# Minibinder substitutions against a Cryobacterium N-acetyltransferase

The target was an N-acetyltransferase from Cryobacterium.

Target sequence: MAHEFAHEPDDRRYTLRVDGQLACIVDYAINGNIIALTRTYTQPPQRGHGYAAELVEFAVTDIEATTDYRIVSSCWYVSAWFERHPERTGLLAR

Starting binder: VNFGGDYGPELRSPEEVLEFARDIAQALRETRSEDVFEVWASAFHEALDHALDIFRDERLAREVENILYRALGRRRAERVIAKFYEERRRRLQ

In silico complex, binder last:
């Protein structure tokens, strides 16, 4: 299974494609030094494989590595993800 | 709003259905890529599924549809909604 992660900054999103098919999206919005992760969605046929968690991990890692932004969790899934990854909560906005 | 991540949205009330529908309608309005548009359209269909199949509430479904008409205008909203009812009819056969 070929997992292709991408950051599409012109469209303010991160995507995961599996075997060429778009499986999962994370949308974001930037305001000042804050990046808000606003939507996380996995297409129904692609559910149950942990793809949303993989994509959030990719996005958070990319933000950490490439920006000084602080993260705001603006959707339920991302908030739950940070609850499961407390070692990453230092990246959250105050 | 509960987008569900790996397991689909969990919408526990009509109010949550409407909140989810408004958020997805905004995503649809903002999206210029066709394949991403179809992903968000599938998400919007889940709001309609909840209204009709979980809450069994046709008035709620109409409210959800109206949210999309306001966000996208008639032509694009009709395309998304018509596809939903076409696919739903096939599922019920």
């Amino acid at each position: 299974m070929a997992h292709e992660f991408a950051h599409e900054p012109d469209d303010r999103r991160y995507t995961l494609r599996v075997d060429g098919q778009l499986a999962c999206i994370v949308d974001y919005a930037i305001n000042g030094n804050i990046i808000a992760l606003t939507r996380t969605y996995t297409q129904p046929p692609q559910r149950g494989h942990g793809y949303a968690a993989e994509l959030v991990e990719f996005a958070v890692t990319d933000i950490e590595a490439t920006t000084d932004y602080r993260i705001v969790s603006s959707c339920w899934y991302v908030s739950a993800w940070f609850e499961r990854h407390p070692e990453r909560t230092g990246l959250l906005a105050r | 709003v509960n987008f569900g991540g790996d397991y689909g949205p969990e919408l526990r009330s009509p109010e949550e259905v409407l909140e989810f529908a408004r958020d997805i309608a905004q995503a649809l309005r903002e999206t210029r890529s066709e394949d991403v548009f179809e992903v968000w359209a599938s998400a919007f269909h889940e709001a309609l599924d909840h209204a009709l199949d979980i809450f069994r509430d046709e008035r709620l479904a109409r409210e959800v549809e109206n949210i999309l008409y306001r966000a996208l205008g008639r032509r694009r909203a009709e395309r998304v909604i018509a596809k939903f009812y076409e696919e739903r009819r096939r599922r019920l056969q």

All structures were computed models of the target with the binder, and the outcomes were predicted from them rather than measured.

## Trial 1: Y7->Q + D23->Y + W40->S

Y7->Q + D23->Y + W40->S ranked far worse than the starting binder, which remained the baseline. Binder D23 had formed a salt bridge with target R39, and W40 had rested against target I25, R39 and Y41. The variant could not be placed reliably, perhaps because it gave up both a charge partner and a broad packing surface.

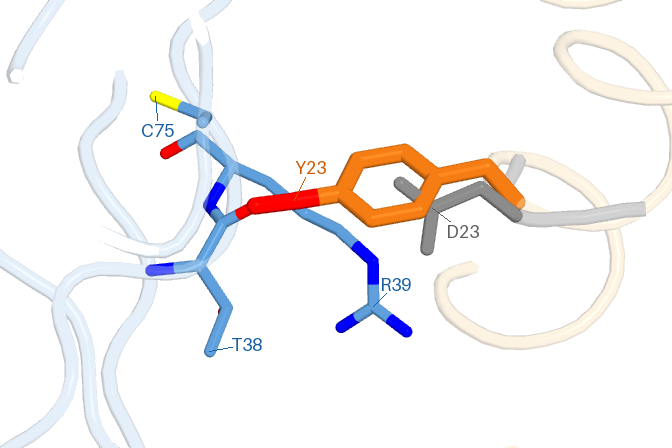
D23->Y near target T38, R39 and C75, with the old side chain gray, the new one orange and target residues blue. The close-ups each come from a single predicted structure, whose polar contacts are dashed; the discussion ignores those that don't recur across predictions.

## Trial 2: F3->Y + W40->K + E46->D

F3->Y + W40->K + E46->D was predicted to boost binding and became the baseline. In the binder's N-terminal loop, Y3 added a hydrogen bond to target R39. On helix 2, K40 still touched target I25 and gained a salt bridge to target D27, despite the nearby positive R39. Lysine's long nonpolar stem and charged tip plausibly suited this mixed surface. Binder D46 kept the bonds to target Y41 and R47. No substitution's share was isolated.

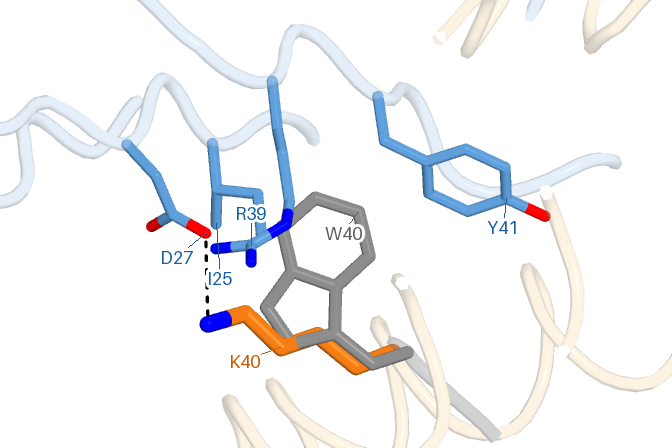
W40->K beside target I25, D27, R39 and Y41.

## Trial 3: G5->D + S42->T + D46->E

G5->D + S42->T + D46->E ranked far below the baseline. The backbone of binder G5 had hydrogen-bonded to the target strand at T40 and T42. D5 instead met target R47 and Y77 in a shifted pose, and binder D6 lost its bond to target G48. Glycine's flexibility may have enabled the strand pairing.

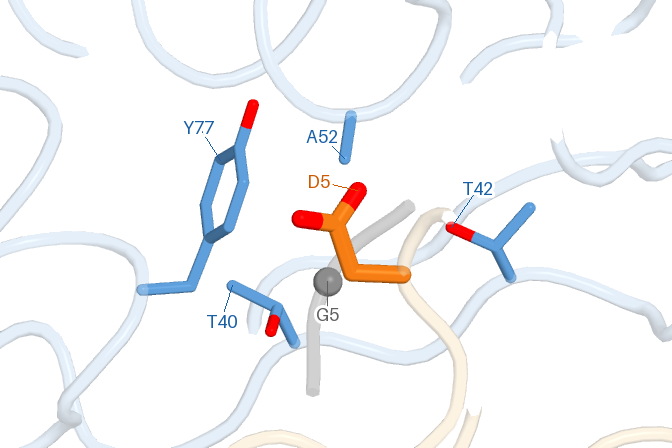
G5->D with target T40, T42, A52 and Y77.

## Trial 4: G5->D + V39->F + D46->H

G5->D + V39->F + D46->H was predicted to diminish binding sharply. On helix 2, the bulkier F39 also reached target A23, C24 and T42, but the binder moved. H46 lost the salt bridge to target R47, and D5 only grazed the surface. Wider packing apparently could not replace the missing polar bonds.

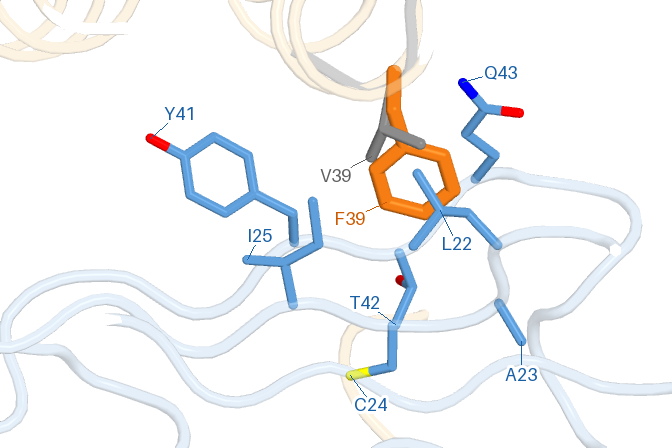
V39->F among target L22, I25, Y41 and Q43.

## Trial 5: A27->V + D35->E + D46->E

With A27->V + D35->E + D46->E, the design ranked far worse. All three positions kept their target partners: R39 for V27, R17 and L22 for E35, and Y41 and R47 for E46. Binder Y3 lost its hydrogen bond to target R39, but the contacts did not explain so large a drop.

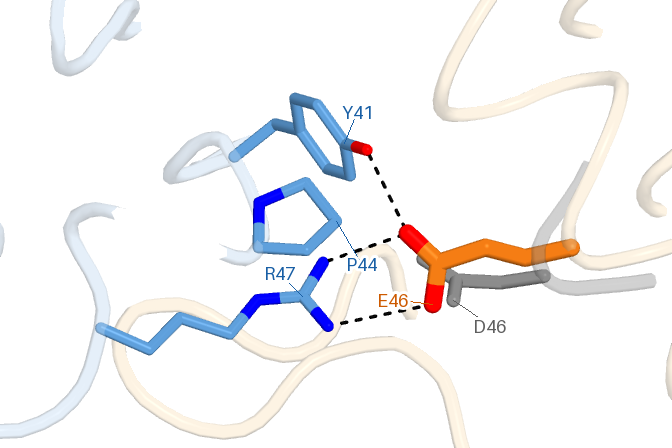
D46->E near target Y41, P44 and R47.

## Trial 6: D6->Y + S42->L + A43->L

D6->Y + S42->L + A43->L greatly diminished predicted binding, leaving no trustworthy pose. In the binder loop, D6 had hydrogen-bonded to the backbone of target Y51 and A52, a role suited to a small carboxylate. Binder S42 and A43 had sat against target Y41, where leucines may have been too bulky.

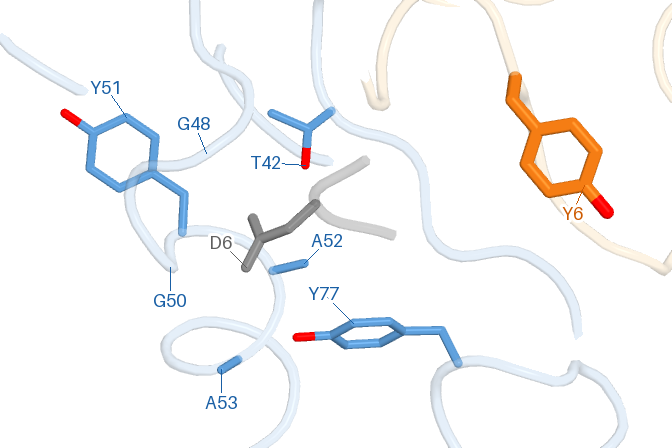
D6->Y overlaid on the earlier pose, with target G48, Y51, A52 and Y77.

## Trial 7: Y3->N + G4->P + S42->T

Y3->N + G4->P + S42->T ranked much worse. Binder Y3 had leaned on target R39 and Y41, whereas neither N3 nor P4 held a lasting contact. Binder G5 lost its strand pairing, possibly because proline constrained the loop. On helix 2, threonine exchanged serine's hydrogen bonds for contact with target P44.

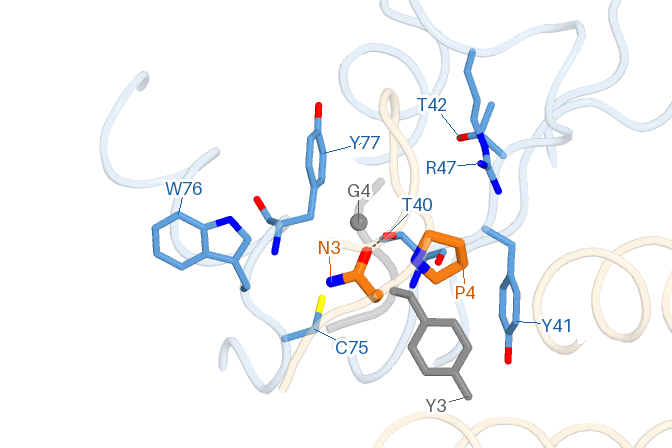
Y3->N + G4->P near target T40, Y41, T42 and Y77.

## Trial 8: Y3->R + G4->D + D6->F

Y3->R + G4->D + D6->F was predicted to diminish binding. Binder F6 touched target Y77 but could not reproduce aspartate's hydrogen bonds, and R3 found no stable partner. The pose changed, with D4 against target R47 and G48 and binder G5 no longer bonded to the strand. Losing these loop bonds probably contributed.

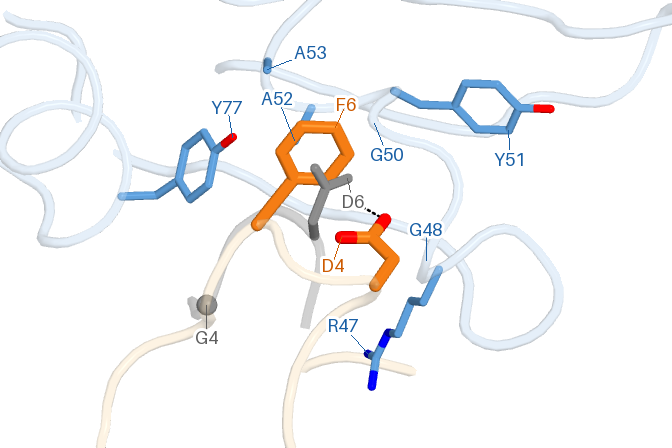
D6->F + G4->D with target R47, G48, A52 and Y77.

## Trial 9: D35->E + A41->S + S42->A

D35->E + A41->S + S42->A ranked better, and these helix 2 substitutions were carried forward. E35 kept the salt bridge to target R17, while S41 made no persistent contact. A42 gave up hydrogen bonds to target Y41 and Q43 and settled against target P44, a reasonable match for a methyl group. The cause of the gain remained uncertain, since E35 and a contact with P44 had each appeared in much poorer variants.

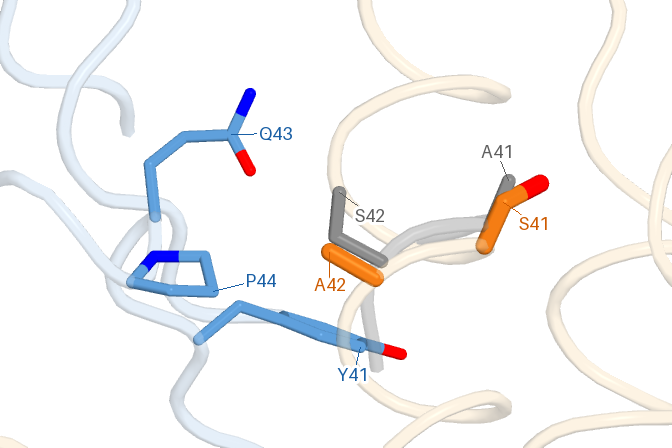
S42->A + A41->S beside target Y41, Q43 and P44.

## Trial 10: R22->L + I24->R + Q26->E

A predicted boost in binding made R22->L + I24->R + Q26->E the new baseline. On helix 1, L22 had no regular target partner, and E26 only brushed target R39. R24 maintained packing against target Y41 but brought a positive charge near R39. Binder D6 gained packing with target Y77, yet the contacts offered no clear explanation.

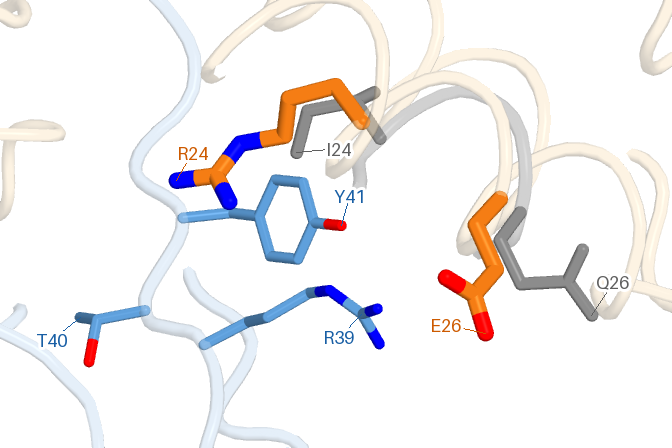
I24->R + Q26->E facing target R39, T40 and Y41.

## Trial 11: D23->V + S33->K + E35->M

D23->V + S33->K + E35->M ranked far worse, and its placement was uncertain. The substitutions removed the acids that had paired with target R39 and R17, and put lysine at a loop position near target R13. Poorer charge matching with these arginines was a likely cause.

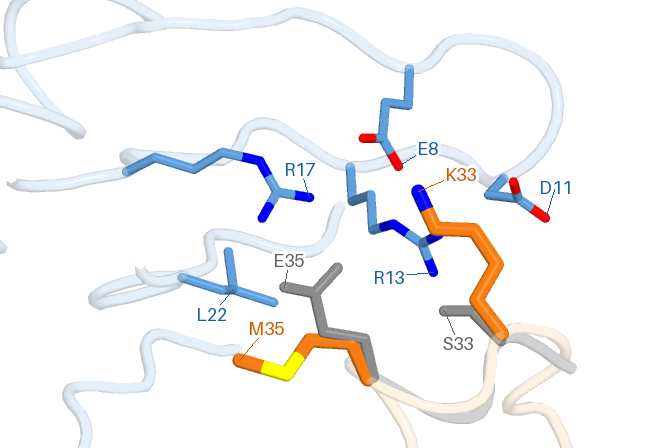
E35->M + S33->K overlaid on the earlier pose, near target R13, R17 and L22.

## Trial 12: Y7->W + D23->N + R24->E

Predicted binding diminished steeply with Y7->W + D23->N + R24->E. Neutral N23 hydrogen-bonded to target R39 in place of a salt bridge, and W7 only skimmed target G48, where tyrosine had packed. Binder E24 formed its own bridge to R39 and a hydrogen bond to target Y41, so the contacts left the size of the loss unexplained.

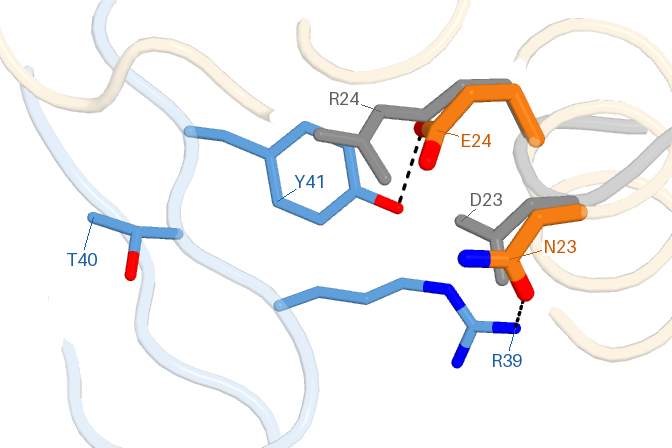
R24->E + D23->N beside target R39, T40 and Y41.

## Trial 13: N2->E + D6->E + K40->A

N2->E + D6->E + K40->A ranked much worse and yielded no dependable complex. Binder N2 had lain against target W76, and alanine could not replace K40's salt bridge to target D27. E6 preserved the charge but may have been too long for the niche at target Y51 and A52.

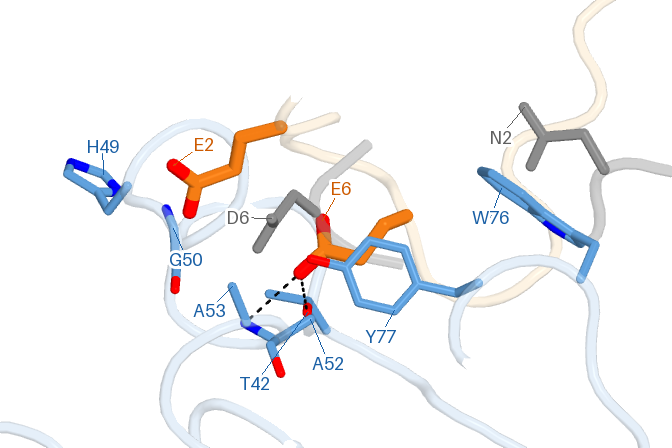
D6->E + N2->E with target G50, A52, W76 and Y77.

## Trial 14: G5->M + E30->H + V39->A

G5->M + E30->H + V39->A was predicted to diminish binding greatly, with no well-defined pose. Binder V39 had covered target L22, I25 and Q43, a patch that alanine probably underfilled. Methionine may have crowded the loop near target T42. Binder E30 had made only marginal contact with target R39.

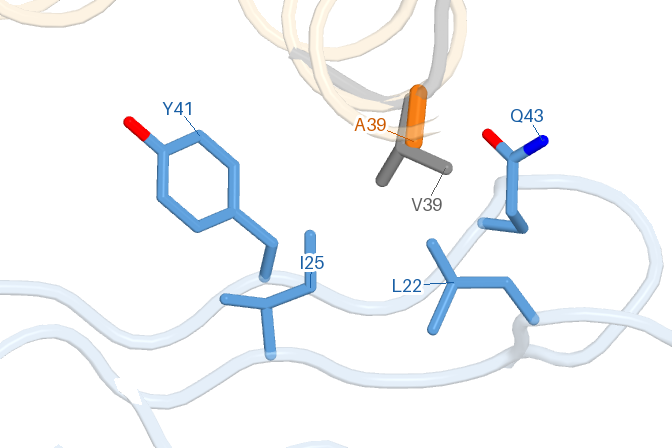
V39->A overlaid on the earlier pose, among target L22, I25, Y41 and Q43.

## Trial 15: D23->Q + R24->Y + E26->H

D23->Q + R24->Y + E26->H ranked far below the baseline and could not be positioned with confidence. Helix 1 lost acidic side chains near target R39, including the bridging D23. Every trial that replaced D23 fared badly, suggesting that its charge mattered, although it was never changed alone.

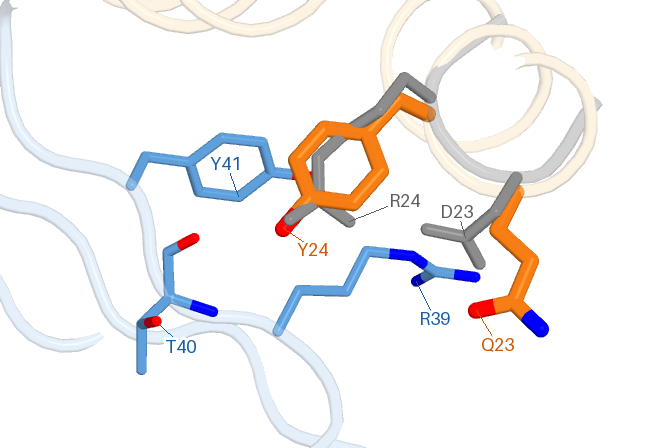
R24->Y + D23->Q near target R39, T40 and Y41.

## Trial 16: R24->I + V36->I + A43->G

The variant R24->I + V36->I + A43->G ranked far worse. Binder I36 added contact with target L22, but I24, G43 and the unchanged K40 no longer packed against target Y41, although G43 made a backbone hydrogen bond to it. This rearrangement may have been costly, even with binder Y3 and V39 now touching the ring.

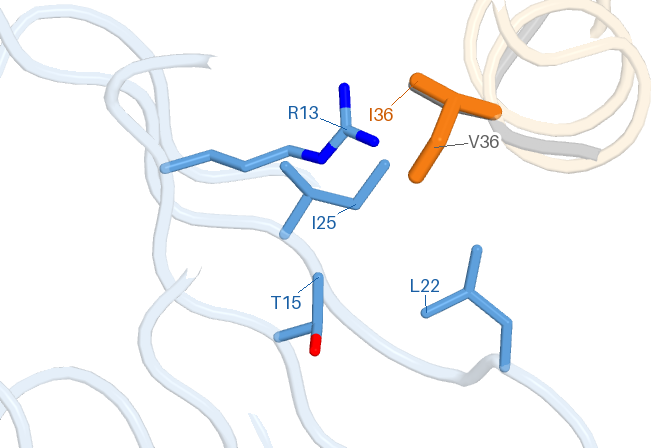
V36->I with target R13, T15, L22 and I25.

## The final design

The best design combined the substitutions of trials 2, 9 and 10. It ranked far better than the start, and its interface was modeled with confidence.

Final binder: VNYGGDYGPELRSPEEVLEFALDRAEALRETRSEEVFEVKSAAFHDALDHALDIFRDERLAREVENILYRALGRRRAERVIAKFYEERRRRLQ

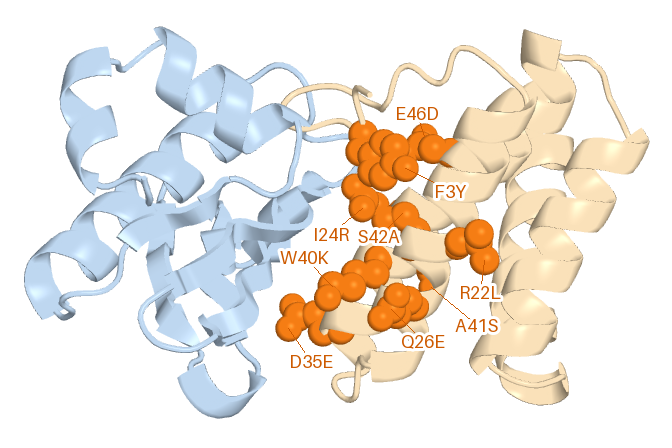
The final complex, with the target pale blue, the binder pale orange and side chains that differ from the start as orange spheres.

## What the predictions favored

Substitutions always came in groups, so preferences at single positions were inferred.

In the binder loop, the predictions favored flexible G5 beside target T42 and short, acidic D6 against the backbone of target Y51 and A52. On the helices, they favored complementary charges: binder D23, E35 and D46 opposite target R39, R17 and R47, respectively, and binder K40 opposite target D27.

Compact nonpolar side chains supplied much of the packing, with binder V36 and V39 over target I25, A42 against target P44, and A43 joining R24 and K40 around target Y41.

The changes to avoid were bulk or rigidity at binder positions 4 to 6, removal of the salt-bridging charges, and a marked change of size in either direction at binder positions 39 and 43.